The binder covered a largely greasy surface on its target, a nuclear transport factor 2 family protein from Actinomycetes. One side of this surface was a short helix with both acidic and hydrophobic residues. A loop containing a proline and an exposed phenylalanine crossed the middle, and the chain's C-terminal stretch closed the far side. The binder was a minibinder of 63 residues that met this surface with three helices and its two chain ends. Every structure and every change in binding described here was predicted by a computer model; no assay was run.

Target sequence: MFRMTQYPAPADVAVRFIKAWGSQDMDAVAGLLAEDVTFESPRMKVHGAESTLATLGEFSQVVTGIDVLAVLGDDRQAMIMYDMATGPFGTLRVVDHLIVENGKIKADSIVFDTYELRKAQEG

Starting binder sequence: SRLSPEEMKRIFAEVRAMSEEEQERLADELAEVRRAGPAGSTPRSRRIYQLGTALFLMRLAGQ

In the starting design, helix 1 of the binder lay against the target's Phe89, Ala120 and Gln121. Helix 2 reached Gln61. Helix 3 carried most of the contact, running from the target helix at Glu58, Phe59 and Val62 to Phe112, Thr114 and Leu117. Each trial altered the template, the best design so far. A variant predicted to bind better became the new template; otherwise the template stood.

## Trial 1: K9M, R16S, F56N

The variant of the binder carrying K9M, R16S and F56N was predicted to lose affinity, by a wide margin. In the template, Lys9 and Arg16 on helix 1 had met the target's Ala120 and the backbone of its Gln121, the latter through a hydrogen bond from the arginine side chain. Phe56 on helix 3 had rested against target Glu58 and Val62. The model did not settle on a placement for the variant, so its new contacts could not be read. Replacing Phe56 with polar asparagine probably cost hydrophobic contact, but the three replacements were not separated. The template stood.

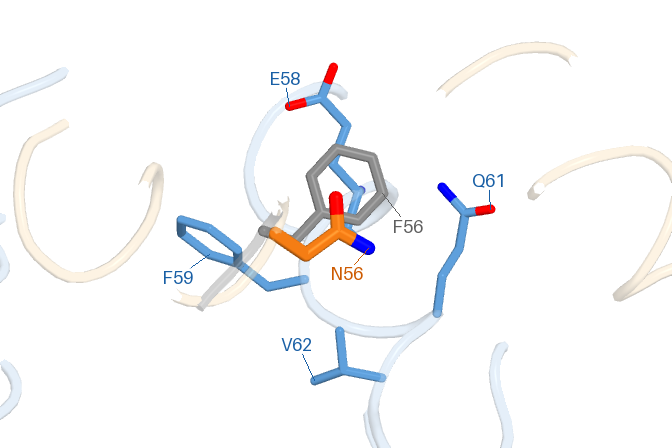
Close-up of F56N laid onto the earlier pose, with the old side chain in gray, the new one in orange and target residues Glu58, Phe59, Gln61 and Val62 in blue. Throughout, dashed lines are the polar contacts of just the one model drawn; the text counts only contacts that most of the models share.

## Trial 2: L3V, L60F, A61H

L3V, L60F and A61H, compared with the template, were together predicted to reduce affinity for the target. Leu3, in the binder's first loop, had paired backbone to backbone with target Pro88 and covered Pro88 and Phe89. On helix 3, Leu60 had sat against target Phe59 and Phe112, and Ala61 against Phe112, Thr114 and Leu117. No reliable pose emerged for the variant. The larger, more polar histidine may have suited the close contact at position 61 poorly, though any of the three could have contributed. The template was unchanged.

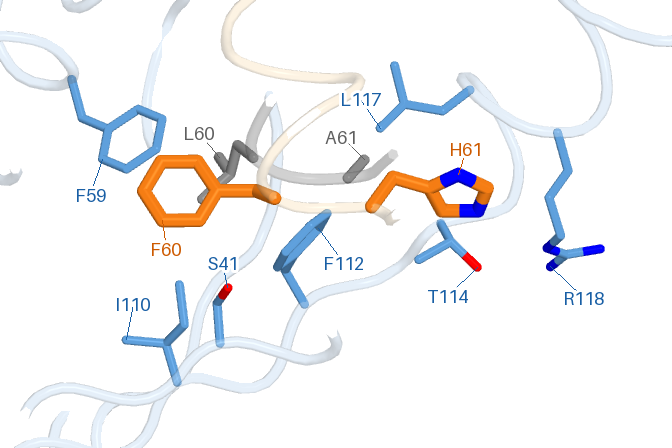
Close-up of L60F and A61H near target residues Ser41, Phe59, Ile110, Phe112, Thr114, Leu117 and Arg118.

## Trial 3: L57A, Q63Y

Logged: L57A with Q63Y. Predicted affinity for the target: worsened. Leu57 on helix 3 had touched the target's Phe89 and Leu117; Ala57 kept only Leu117, as might be expected of a shorter side chain. At the binder's C-terminus, Gln63 had made a hydrogen bond to target Arg43 through its own backbone, whereas Tyr63 only grazed Arg43, Gln121 and Glu122. Binder Arg59 gained a salt bridge with target Glu58, but Arg34 lost its hydrogen bond to Gln24. The shares of the two replacements remained unknown, and neither was carried forward.

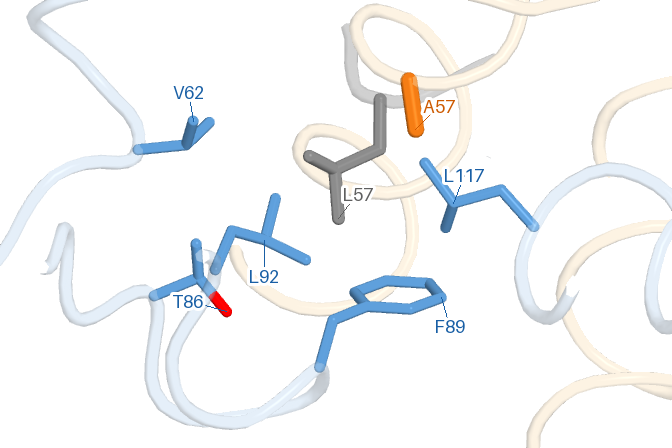
Close-up of L57A beside target residues Val62, Thr86, Phe89, Leu92 and Leu117.

## Trial 4: F12Y

The effect of F12Y on predicted binding, judged against the template, was neutral. Phe12, on helix 1, had lain against the target's Phe89, Ala120 and Gln121. Tyr12 held on to Phe89 and Ala120 but let go of Gln121, and neighboring Lys9 lost its contact with Ala120. The likely reason for so little change is that tyrosine kept the aromatic ring, while its added hydroxyl found no evident partner. Phe12 stayed in the template.

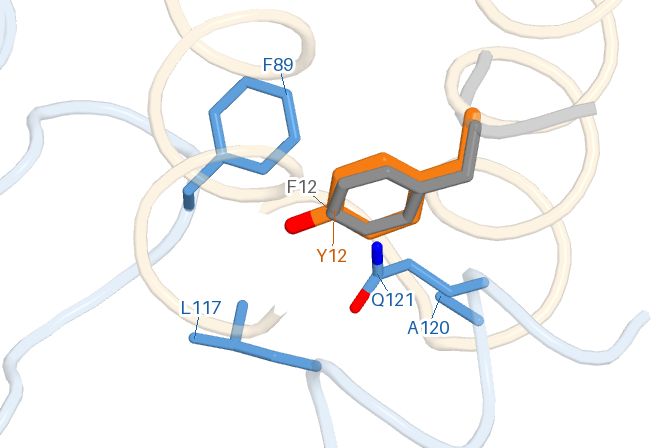
Close-up of F12Y with target residues Phe89, Leu117, Ala120 and Gln121.

## Trial 5: L30H, F56L

The L30H, F56L variant of the binder was predicted to gain affinity. On helix 2, His30 contacted the target's Gln61 just as Leu30 had. On helix 3, Leu56 kept the contacts of Phe56 with target Glu58 and Val62 and added Gln61. Nearby, binder Leu57 reached Val62 and Arg59 formed a salt bridge with Glu58, while Arg34 gave up its hydrogen bond to Gln24. A smaller hydrophobic side chain at position 56 perhaps fitted this patch better, but the contribution of L30H was not isolated. Both replacements entered the template.

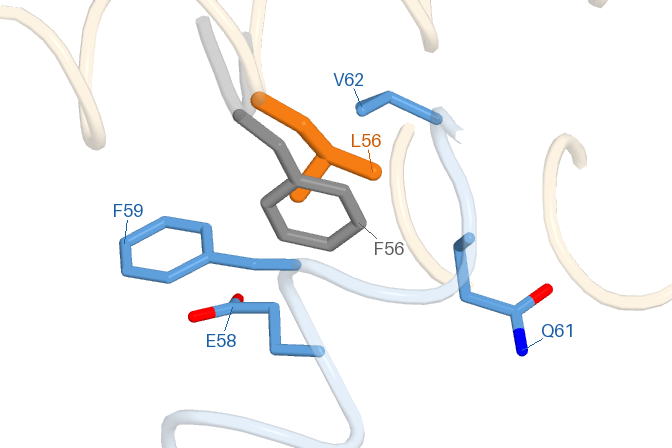
Close-up of F56L against target residues Glu58, Phe59, Gln61 and Val62.

## Trial 6: F12V, L56I, Q63L

F12V, L56I and Q63L, compared with the new template, were predicted to enhance affinity for the target. Val12 preserved all three contacts of Phe12, with target Phe89, Ala120 and Gln121. Ile56 exchanged Gln61 for Phe59 while keeping Glu58 and Val62. The clearest local change was at the C-terminus, where Gln63 had made only light contact and Leu63 now lay against the target's Leu117 and Arg118, as its hydrophobic character would favor. Elsewhere, the backbone of binder Leu60 gained a hydrogen bond to Ser41, while Met58 lost Gln121. The gain belonged to the set, and all three replacements were carried forward.

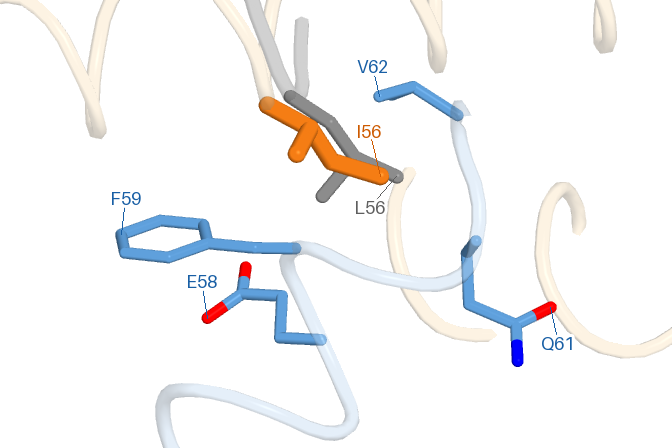
Close-up of L56I against target residues Glu58, Phe59, Gln61 and Val62.

## Trial 7: A61R

Logged: A61R. Predicted affinity for the target: sharply worsened. Ala61, near the end of helix 3, had fitted against the target's Phe112 and Thr114. With arginine there, the model gave no dependable placement, so the new contacts remained unknown. Since this was the only replacement, the loss could be assigned to it. A long, charged side chain was probably too large and too polar for a place where alanine had sat close to an aromatic ring. The template kept Ala61.

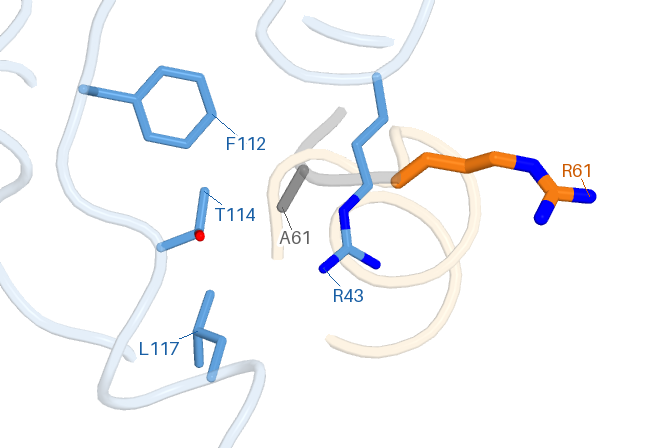
Close-up of A61R near target residues Arg43, Phe112, Thr114 and Leu117.

## Trial 8: R59H, L63K

The effect of R59H and L63K on predicted binding, judged against the template, was a reduction. Arg59 on helix 3 had formed a salt bridge with target Glu58; His59 made a hydrogen bond to the same residue instead. Leu63 had covered the target's Leu117 and Arg118, but Lys63 found no lasting contact. Placing a positive charge near Arg118 was probably unfavorable. Binder residues Lys9, Arg16 and Leu57 also lost contacts, with Gly123, Gln121 and Thr86 respectively. The two replacements were not tested apart, and the template retained Arg59 and Leu63.

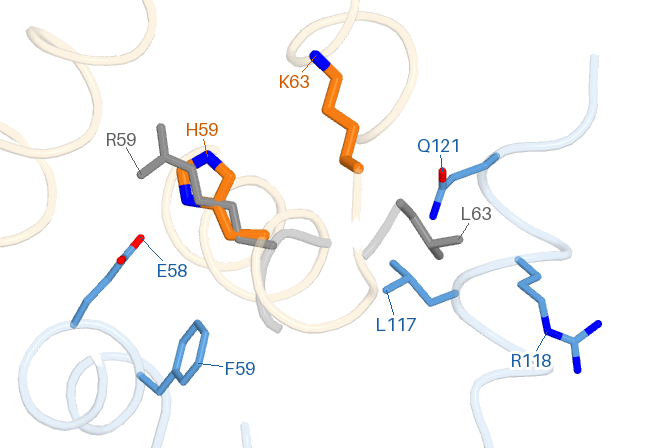
Close-up of R59H and L63K with target residues Glu58, Phe59, Leu117, Arg118 and Gln121.

## Trial 9: A54F

The A54F variant of the binder was predicted to lose affinity, and the loss was large. Ala54, midway along helix 3, had touched the target's Phe89, and Phe54 touched it too. The cost appeared on helix 1, where Val12 lost both Phe89 and Ala120 and Lys9 lost Ala120; Met8 picked up Ala120 in partial exchange. The bulky ring had probably crowded out its neighbors. Ala54 remained in the template.

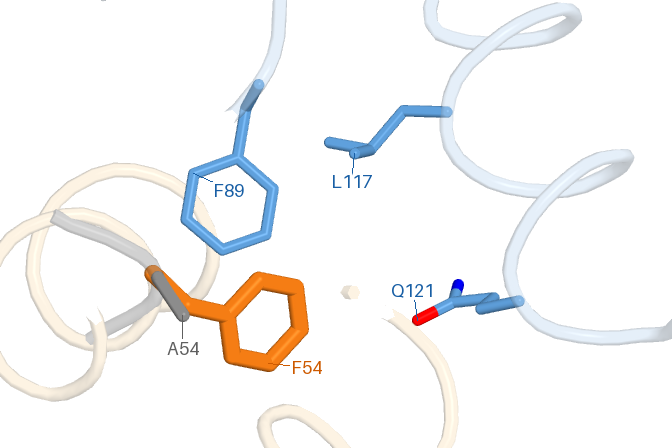
Close-up of A54F with target residues Phe89, Leu117 and Gln121.

## Trial 10: L60M

L60M, compared with the template, was predicted to enhance affinity for the target. Leu60, on the last turn of helix 3, had contacted the target's Phe59, Ile110 and Phe112, and its backbone had made a hydrogen bond to Ser41. Met60 kept the two phenylalanines, but neither the Ile110 contact nor the hydrogen bond was seen in this variant's model. The contacts therefore did not explain the improvement. They showed only that another hydrophobic side chain was accepted between the two aromatic rings. Met60 joined the template.

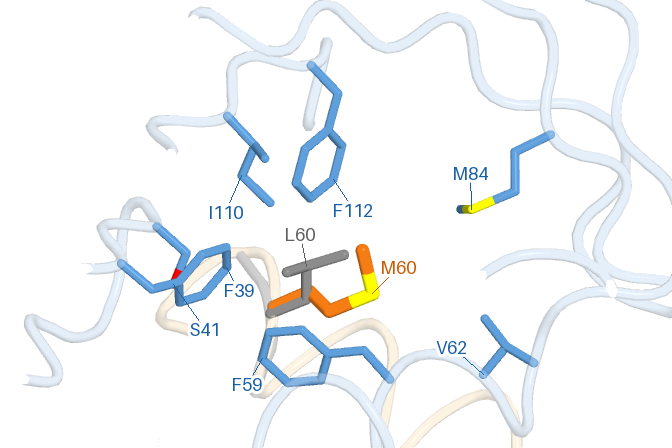
Close-up of L60M among target residues Phe39, Ser41, Phe59, Val62, Met84, Ile110 and Phe112.

## Trial 11: R2E

Logged: R2E. Predicted affinity for the target: maintained. Arg2, in the binder's first loop, had rested on the target's Gly90, and Glu2 did the same. Reversing the charge probably mattered little because glycine has no charged side chain to attract or repel either residue. The template kept Arg2.

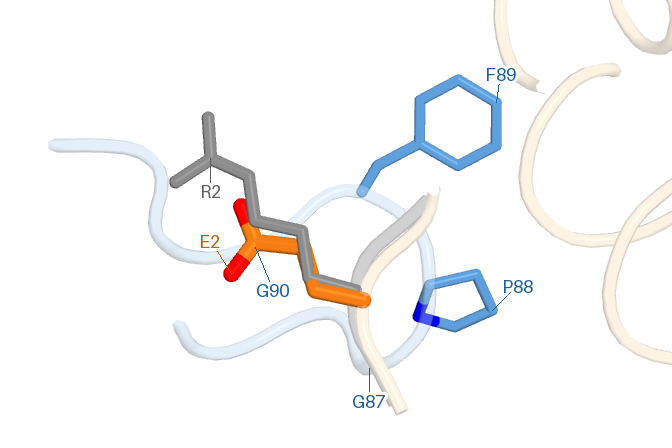
Close-up of R2E near target residues Gly87, Pro88, Phe89 and Gly90.

## Trial 12: T53Y

The effect of T53Y on predicted binding, judged against the template, was a large reduction. Thr53 on helix 3 had sat against the target's Val62, Pro88 and Phe89. Tyr53 kept all three, added Thr86, and formed a side-chain hydrogen bond to the backbone of Val62. Its neighbors fared less well: His30 lost Gln61, Gln50 lost Pro88, and the side chain of Arg34 lost its hydrogen bond to the backbone of Val63, though it now touched Gln61. The larger side chain probably disturbed the surrounding fit by more than its own contacts repaid. Thr53 stayed.

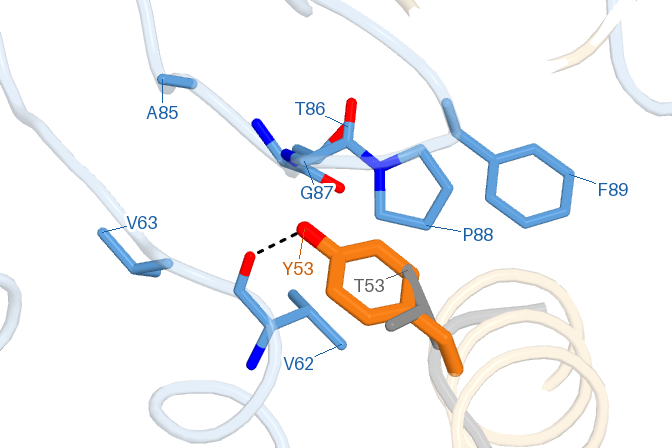
Close-up of T53Y with target residues Val62, Val63, Ala85, Thr86, Gly87, Pro88 and Phe89.

## Trial 13: A27V

The A27V variant of the binder was predicted to gain affinity. Ala27, on helix 2, had made no steady contact with the target. Val27 reached Glu58, probably because its side chain was larger. One feature ran the other way: binder Glu24 now lay close to Glu58, which carries the same negative charge. Val27 entered the template.

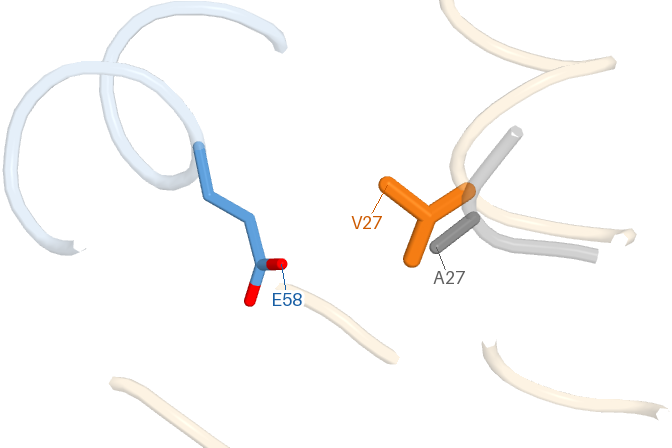
Close-up of A27V beside target residue Glu58.

## Trial 14: V27Y

V27Y, compared with the template that now held Val27, was predicted to reduce affinity for the target. Tyr27 kept the contact with target Glu58 and added Gln61. Binder Ile56, however, moved its contact from Glu58 to Gln61. The extra bulk may have unsettled the neighboring fit, since the count of partners alone would not have suggested a loss. Val27 was retained.

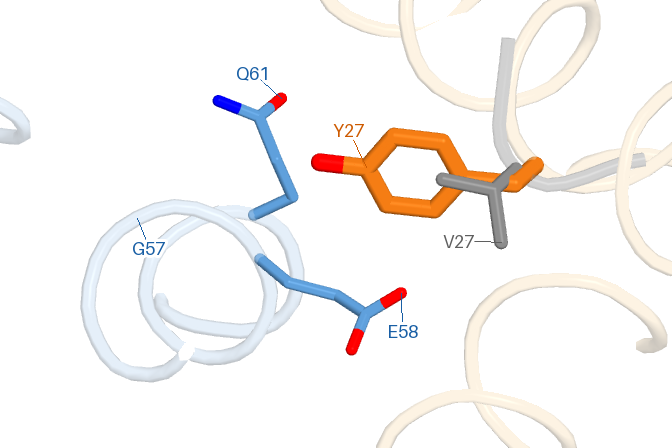
Close-up of V27Y with target residues Gly57, Glu58 and Gln61.

## Trial 15: S1A

Logged: S1A. Predicted affinity for the target: maintained. Ser1, at the very start of the binder, had brushed lightly against the target's Gly87 and Pro88, and Ala1 only against Pro88. With so little contact at stake, a small change in polarity probably had little to act on. The template kept Ser1.

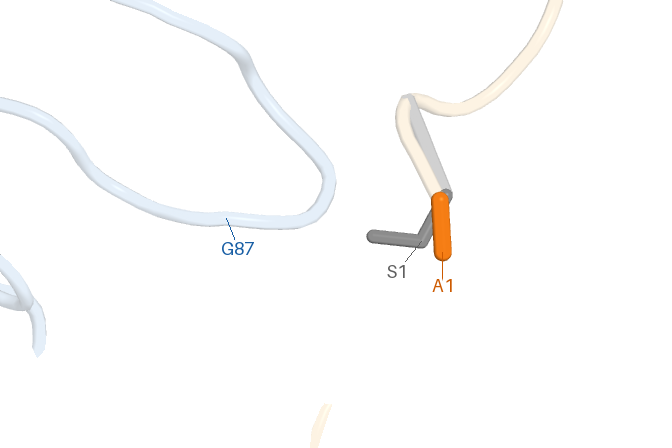
Close-up of S1A near target residue Gly87.

## Trial 16: Y49H

The effect of Y49H on predicted binding, judged against the template, was neutral. Tyr49, near the start of helix 3, had lain on the target's Pro88, and His49 kept that contact. Binder Val12 also gained Phe89. Both side chains are aromatic rings, which may be why the proline accepted either. Tyr49 remained.

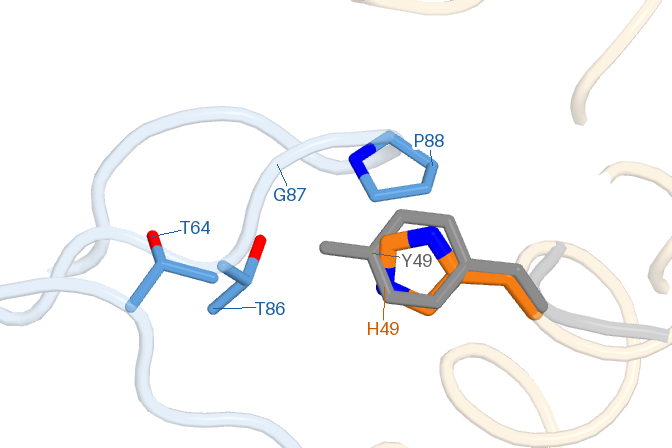
Close-up of Y49H with target residues Thr64, Thr86, Gly87 and Pro88.

## The final design

The best design overall was the template left after trial 16. It carried F12V, A27V, L30H, F56I, L60M and Q63L relative to the start, and was predicted to bind far better than the starting design.

Final binder sequence: SRLSPEEMKRIVAEVRAMSEEEQERLVDEHAEVRRAGPAGSTPRSRRIYQLGTALILMRMAGL

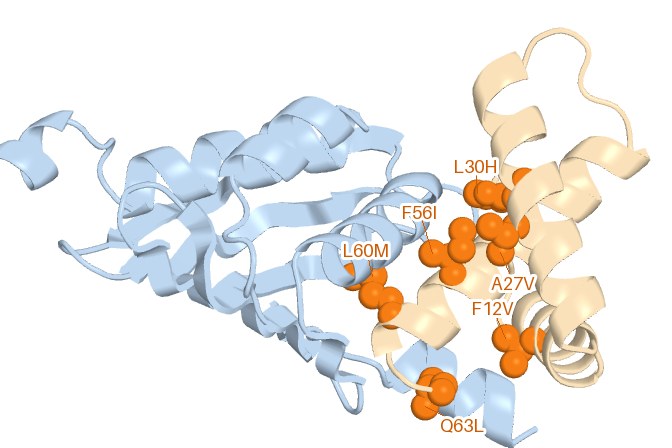
The whole final complex, with the target in pale blue, the binder in pale orange and the side chains that differ from the start shown as orange spheres.

## What this target wants from a binder

The predictions favored a binder whose third helix carries the interface with closely fitted hydrophobic side chains. Position 56, facing target Glu58, Phe59 and Val62, favored leucine or isoleucine, and position 60, between Phe59 and Phe112, favored methionine over leucine. Positions 53, 54 and 61 called for small side chains: tyrosine, phenylalanine and arginine there each brought a large predicted loss when tried alone. Leu57 and Arg59, which meet Phe89 and Glu58, seemed worth keeping, although their replacements were tested only alongside others.

On helix 2, position 27 favored valine, with alanine too short to reach Glu58 and tyrosine less favorable. His30 was accepted beside Gln61, but its own effect is unknown. On helix 1, valine at position 12 came with a gain shared among three replacements, and tyrosine matched phenylalanine. At the C-terminus, leucine against Leu117 and Arg118 appeared in a better set, and lysine in a worse one.

Positions 1, 2 and 49 tolerated the single replacements tried, so they offer freedom more than affinity. The main things to avoid are bulk where helix 3 lies close to the target, and polar or charged groups against its greasy patches. A new contact was no guarantee of a better prediction when it disturbed those nearby.